Scientist: A proline in a loop between arginine-bearing strands marks this site on HU-beta, a bacterial DNA-binding protein. We start with a helical minibinder.

Target: MTKTELVDNIAEKTGLTKKDSKQAVDAFLEVITDTLKSEATKDADERDKVQLIGFGSFEVRDRSARTGRNPQTGEELQIPARKVPAFKSGKGLKDAVNGDK

Starting binder: SLREEKVETLNEIYNQTENLIEDVRELMKKVRSKKILKALKALKSFAEMLFDEVEVLIFIPVSASTVERYAERLRFYQRRFDILEDLAQ

Folding the sequences together gives this model.
């Protein structure tokens, strides 16, 4: 499913125009992006998540610098410290994919 | 690009593996069965190995088939976790 197809489906479900549905989807993505960008400037223990109850959460995770080893050549490489965005599915979304028990 | 798509996929495998390790750790706190606990410890160890290996792959050239092999390995561990979680209830 492409972004355009997602917008079309949202317009159909909501009765909004495609234009308004696109603006809503764009704003949704922008708010998540801006929030994670802001949270990335904080220490890990001070960060909030974008929590969508029943669906999942978006967060920033830290990755420590370390020495890794190339499994193909055996050569060592330096893995840099970095920050990454992550999504974790909530129970509601997991249950929906597998059906109710 | 194909390289960027592979890196995106590897980062997703890495994040999902971290989610799995956390889920295994949390279930281990709740489980009383010695047999299930032993299986969870083994699964955690395998997931931790996957976690470290996939991180390296992000920073080196890898084939699409290698990326798919690691994705299949993650899916296998996720299914193993689901079975152990159901048995623990």

Colleague: The structures and binding effects are all computed, so treat them as plausible guesses rather than measurements.

Scientist: What about Val56→Met? This valine, in the binder's second helix, rests on target Gly68, Arg69 and Leu77.

Colleague: It is predicted to impair binding. Methionine keeps those neighbors and reaches target Ile79, but a long, flexible chain may suit this spot less than compact valine.

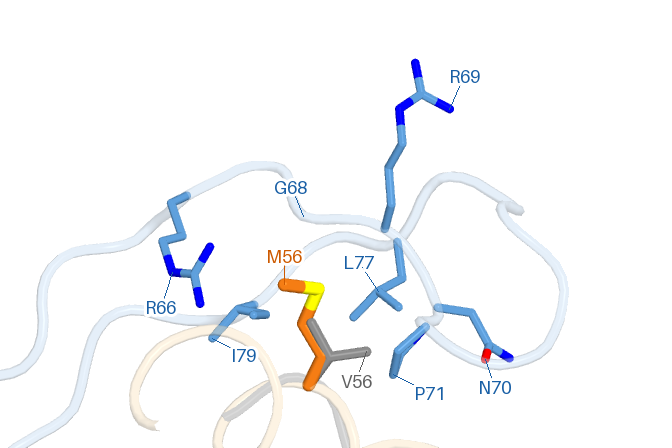
Val56→Met near target Gly68, Arg69, Leu77 and Ile79, with the old side chain gray, the new one orange and target residues blue. Dashes in these pictures mark polar contacts in a single prediction; only those that persist from model to model count as bonds in the text.

Scientist: And Glu53→Asp, in the same helix? The glutamate has no lasting contact with the target.

Colleague: That is predicted to be harmless. The shorter aspartate settles against target Pro71 without a clear gain, so the starting design remains our template.

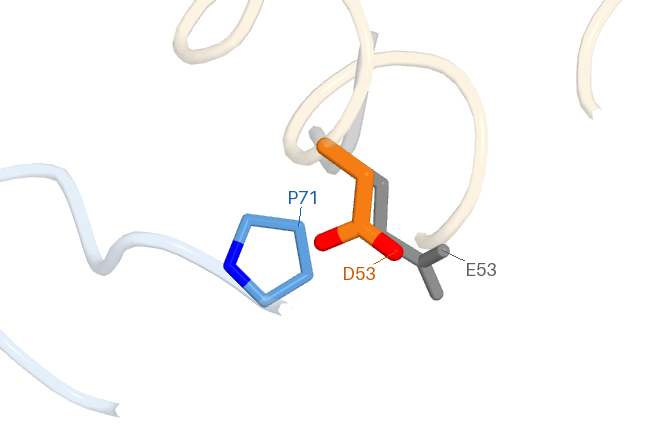
Glu53→Asp beside target Pro71.

Scientist: Binder Ile60, in the loop after that helix, lies against target Asn70. What does Ile60→Val do?

Colleague: The calculation has no preference. Valine meets target Leu77 instead, while binder Val56 picks up Asn70, perhaps compensating. Isoleucine stays.

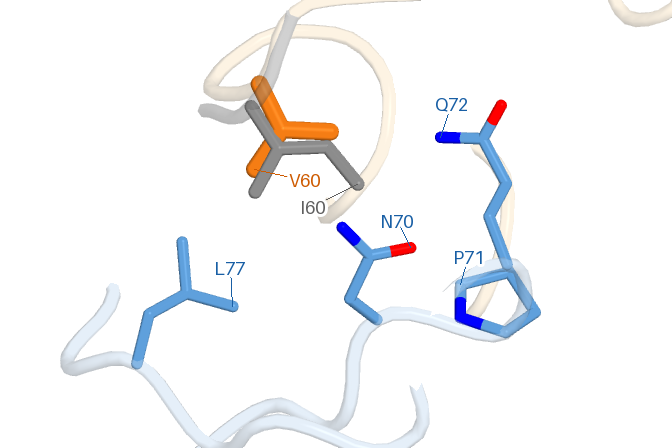
Ile60→Val near target Asn70, Pro71, Gln72 and Leu77.

Scientist: Glu18→Lys reverses a charge in the first helix. The glutamate lies along target Arg61 and forms salt bridges with it and Arg63.

Colleague: Predicted binding hardly changes, and the template stands. Lysine loses the bridges but still lies along Arg61. Binder Glu55 and Phe59 switch from target Arg82 to Arg63, a rearrangement that may offset the loss.

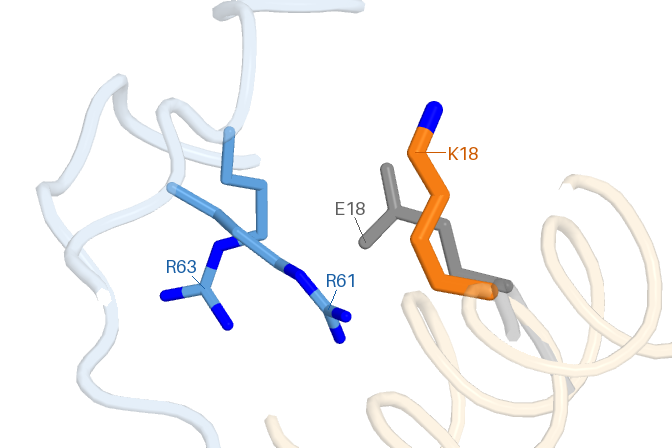
Glu18→Lys with target Arg61 and Arg63.

Scientist: What about Glu22→Pro, a turn further along, where glutamate pairs with target Lys88?

Colleague: The variant is expected to be a weaker binder. Proline makes no steady contact and, lacking a backbone amide hydrogen, probably disturbs the helix.

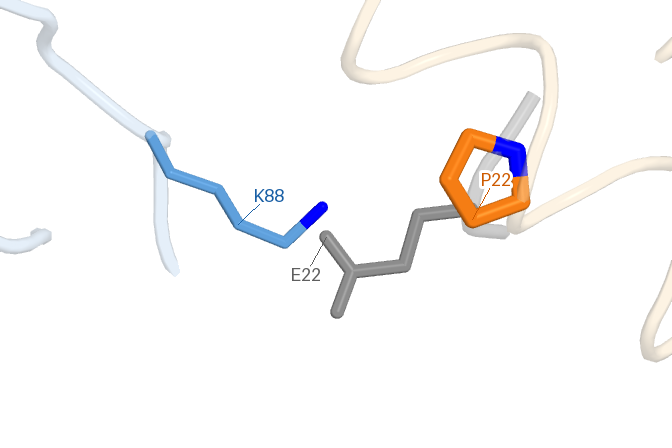
Glu22→Pro near target Lys88.

Scientist: Next door, binder Asp23 bridges to target Lys88 and Lys94. How does Asp23→Leu fare?

Colleague: It is computed to be unfavorable. Leucine only grazes Lys94, and binder Asn19 stops packing against Lys88. Those lysines seem to want a negative partner here.

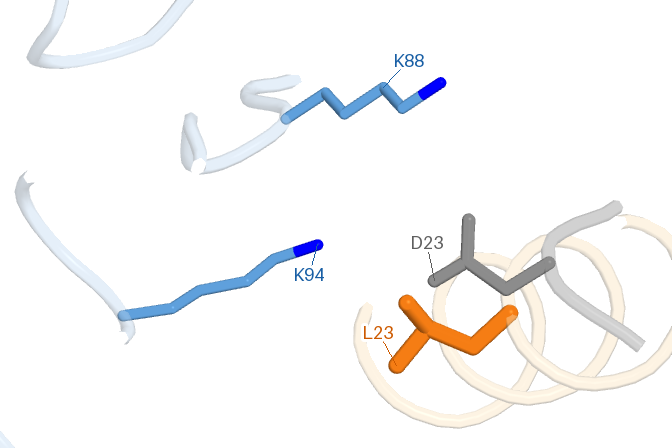
Asp23→Leu with target Lys88 and Lys94.

Scientist: And Asn15→Val? That first-helix asparagine hydrogen-bonds to the backbone of target Pro85.

Colleague: This is predicted to improve binding, and it enters the template. Valine gives up the hydrogen bond and nestles against target Ala86. A small nonpolar contact may be worth more here than a bond water could also supply.

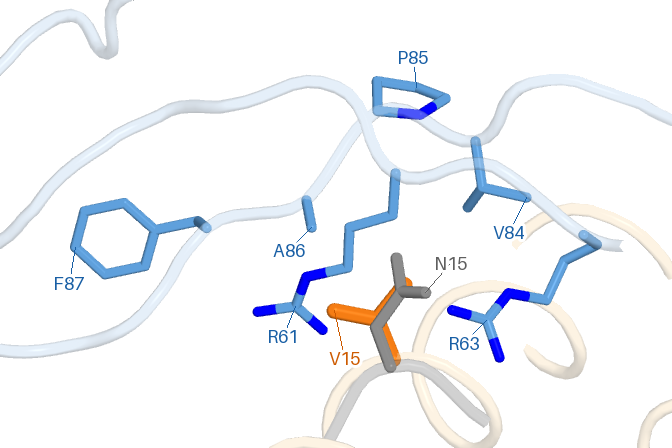
Asn15→Val near target Val84, Pro85 and Ala86.

Scientist: Binder Asn19 hydrogen-bonds to target Arg61 and the Phe87 backbone, and has both packing and a backbone hydrogen bond with Lys88. What about Asn19→Tyr?

Colleague: The calculation disfavors it. Tyrosine spreads over target Glu59, Arg61, Ala86, Phe87 and Lys88 and hydrogen-bonds to Glu59, but the original hydrogen bonds vanish. Asparagine's small amide probably fits the strand edge better.

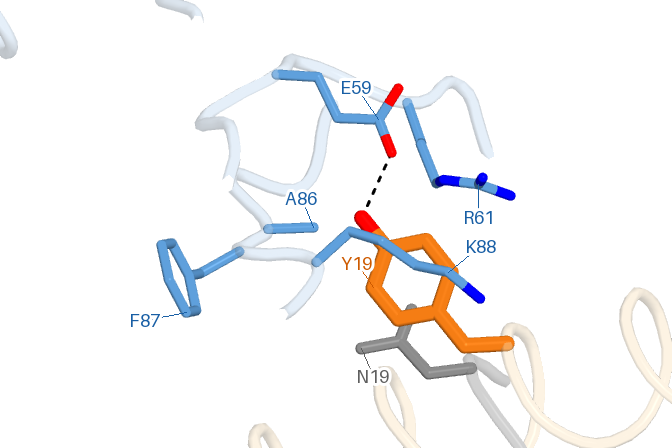
Asn19→Tyr among target Glu59, Arg61, Ala86, Phe87 and Lys88.

Scientist: Does Ile60→Val behave differently with Val15 present? The isoleucine still touches target Asn70.

Colleague: Again it is computed to be neutral and is left out. Valine shifts to target Leu77, while binder Val56 meets Asn70 and binder Leu57 meets target Gln72, apparently an even exchange.

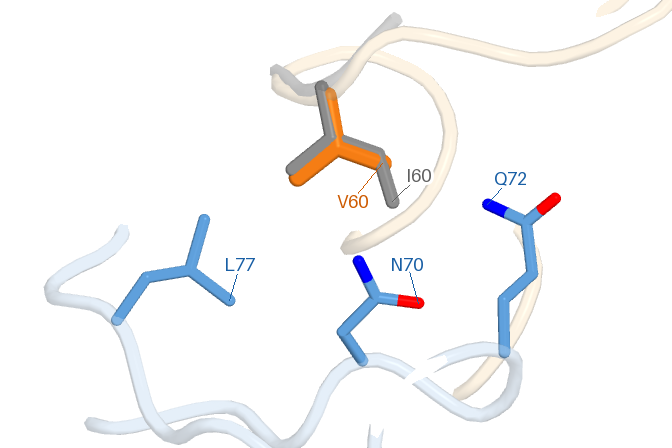
Ile60→Val with target Asn70, Gln72 and Leu77.

Scientist: And Ile60→Val/Ser65→Ala? Besides that isoleucine on target Asn70, this changes a third-helix serine with no stable target contact.

Colleague: The pair is expected to bind about as well as the template, which stays. Valine again finds Leu77, and alanine, like serine, holds nothing on the target.

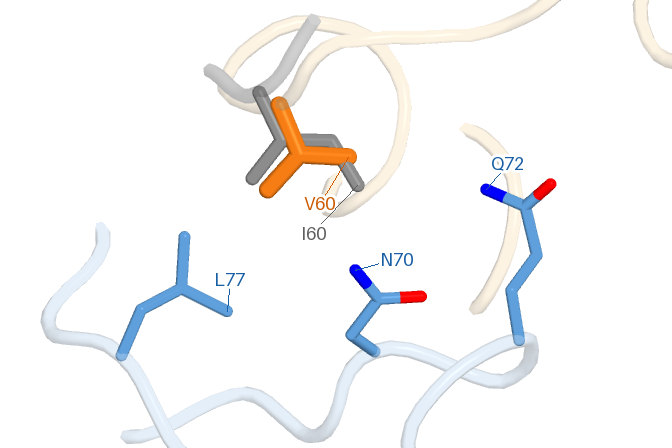
Ile60→Val, from the double variant, near target Asn70, Gln72 and Leu77.

Scientist: What about Glu22→Met/Glu53→Asp? In the current template, these glutamates only brush target Lys88 and Pro71, respectively.

Colleague: That variant is expected to be a stronger binder, and both mutations carry forward. Methionine lies against Lys88, plausibly along its hydrocarbon stem, and aspartate against Pro71. Asp53 alone was neutral in an earlier template, but Met22 is untested alone, so the credit belongs to the pair.

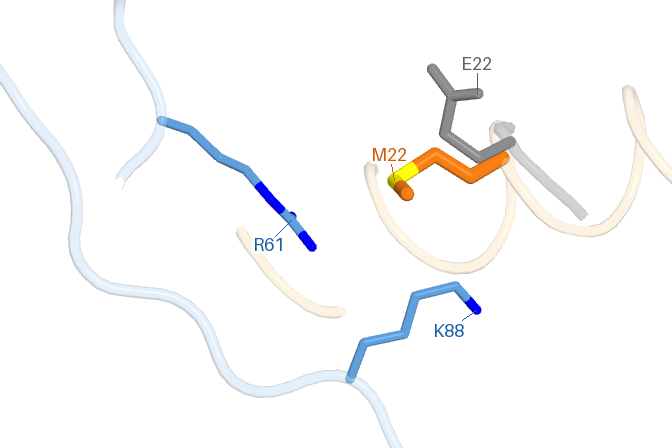
Glu22→Met, from the double variant, near target Arg61 and Lys88.

Scientist: Glu18→Met removes the charge from the residue bridging target Arg61 and Arg63. What follows?

Colleague: It is predicted to be harmful. Methionine still lies along Arg61 without the bridges, and binder Asp52 stops packing against target Arg66. Since lysine was tolerated earlier, lost bridges can't be the whole explanation; this position may prefer a polar tip.

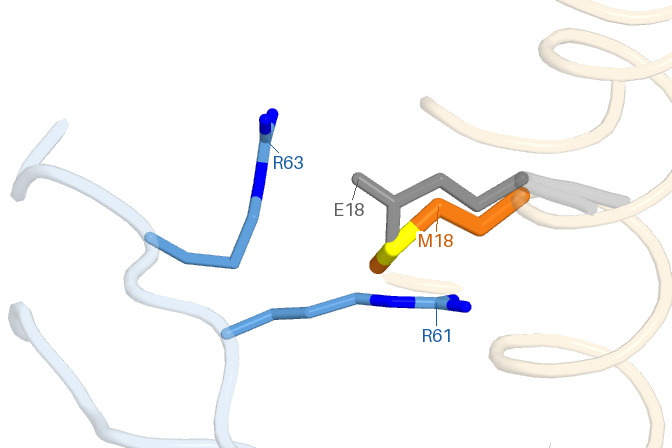
Glu18→Met with target Arg61 and Arg63.

Scientist: And Met28→Gln, at a first-helix position that doesn't engage the target?

Colleague: The calculation is indifferent, so methionine stays. Glutamine makes no steady contact either, which probably explains it.

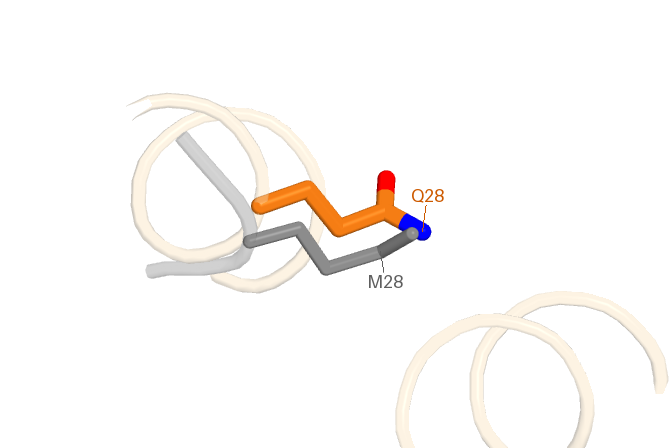
Met28→Gln, with no target residue close enough to draw.

Scientist: Tyr14→Ala removes a first-helix ring that leans on target Arg63. How does that go?

Colleague: It is favored by the calculation and joins the template. Alanine scarcely reaches Arg63, and binder Glu55 now forms a salt bridge with that arginine, though it loses packing against target Ile79 and Arg82. Removing the ring may free Arg63 for a better partner.

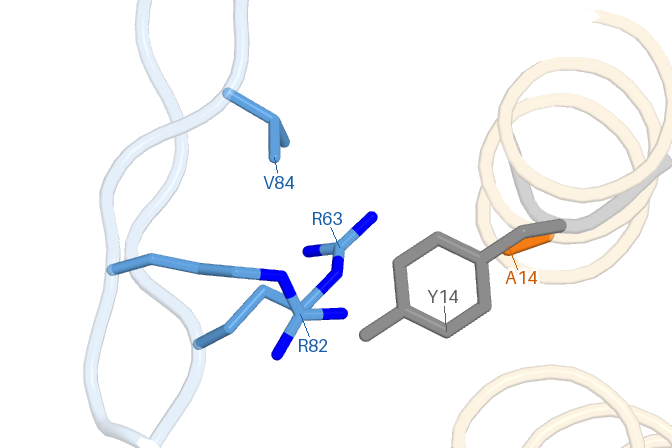
Tyr14→Ala near target Arg63, Arg82 and Val84.

Scientist: What about Ala14→Ser/Glu18→Leu? The alanine skims target Arg63, and the glutamate bridges Arg61 and Arg63.

Colleague: Together they are predicted to impair binding. Serine hydrogen-bonds to Arg63, leucine retains only packing against Arg61, and binder Thr66 loses its hydrogen bond to target Gln72. This echoes Met18, though the two mutations can't be separated.

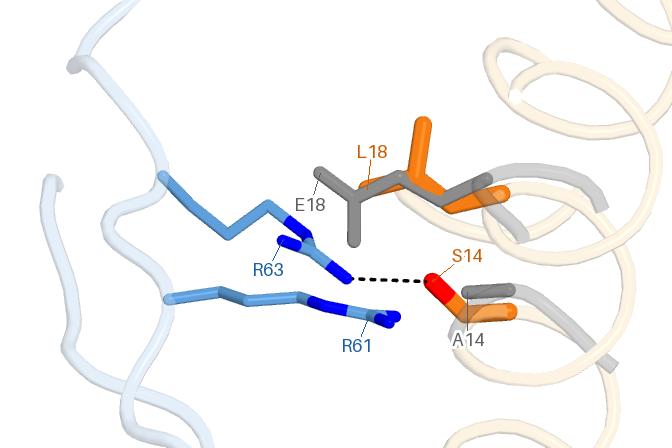
Ala14→Ser/Glu18→Leu with target Arg61 and Arg63.

Scientist: And Asn11→Glu, earlier in that helix, where asparagine has no steady partner on the target?

Colleague: It is predicted to make little difference and isn't kept. Glutamate gains a salt bridge to target Arg82, but the contacts don't explain why that brings no benefit.

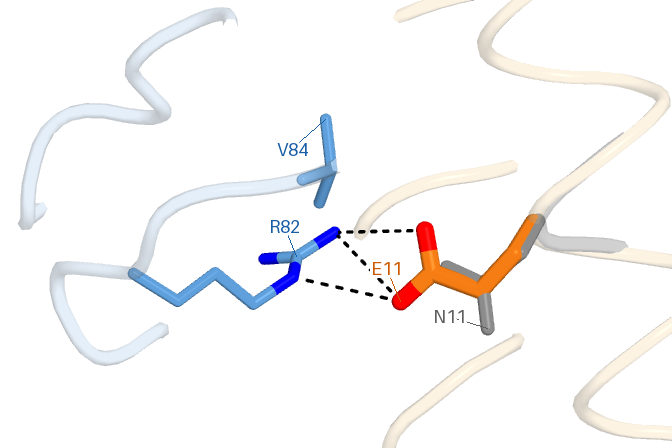
Asn11→Glu near target Arg82 and Val84.

Scientist: Which design comes out best?

Colleague: The one carrying Tyr14→Ala/Asn15→Val/Glu22→Met/Glu53→Asp. It is expected to be a far stronger binder than the start, and its interface is predicted with confidence.

Final binder: SLREEKVETLNEIAVQTENLIMDVRELMKKVRSKKILKALKALKSFAEMLFDDVEVLIFIPVSASTVERYAERLRFYQRRFDILEDLAQ

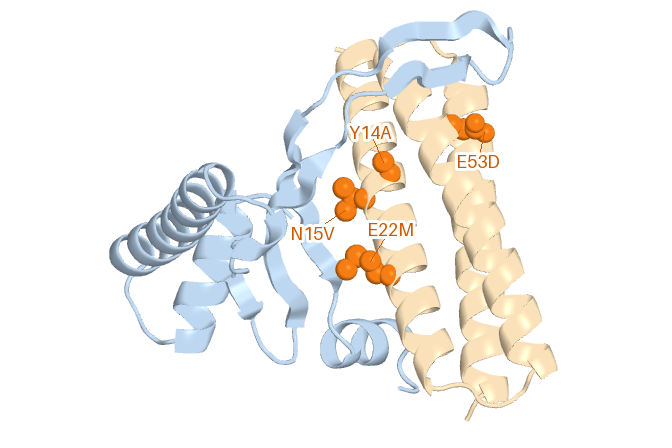
The whole final complex, with the target pale blue, the binder pale orange and side chains that differ from the start as orange spheres.

Scientist: So what does this target want from a binder?

Colleague: The predictions favor acidic and polar groups facing its basic strands, with modest nonpolar contacts between them. On the binder's first helix, that means Glu18 at target Arg61 and Arg63, Asp23 at Lys88 and Lys94, and Asn19 bonding to Arg61 and the Phe87 backbone. They also favor a small residue at binder position 14, valine at 15 against target Ala86, and Met22 on target Lys88 together with Asp53 on target Pro71.

On the second helix, Glu55 pairs with target Arg63 and Arg82, while compact Val56, with Leu57, Phe59 and the following Ile60, covers the target's stretch from Gly68 to Arg82. Of these, only positions 56 and 60 are tested, and 60 accepts valine too.

The predictions argue against greasy replacements for binder Glu18 or Asp23, proline at 22, and bulkier residues such as tyrosine at 19 or methionine at 56, even when they touch more of the target.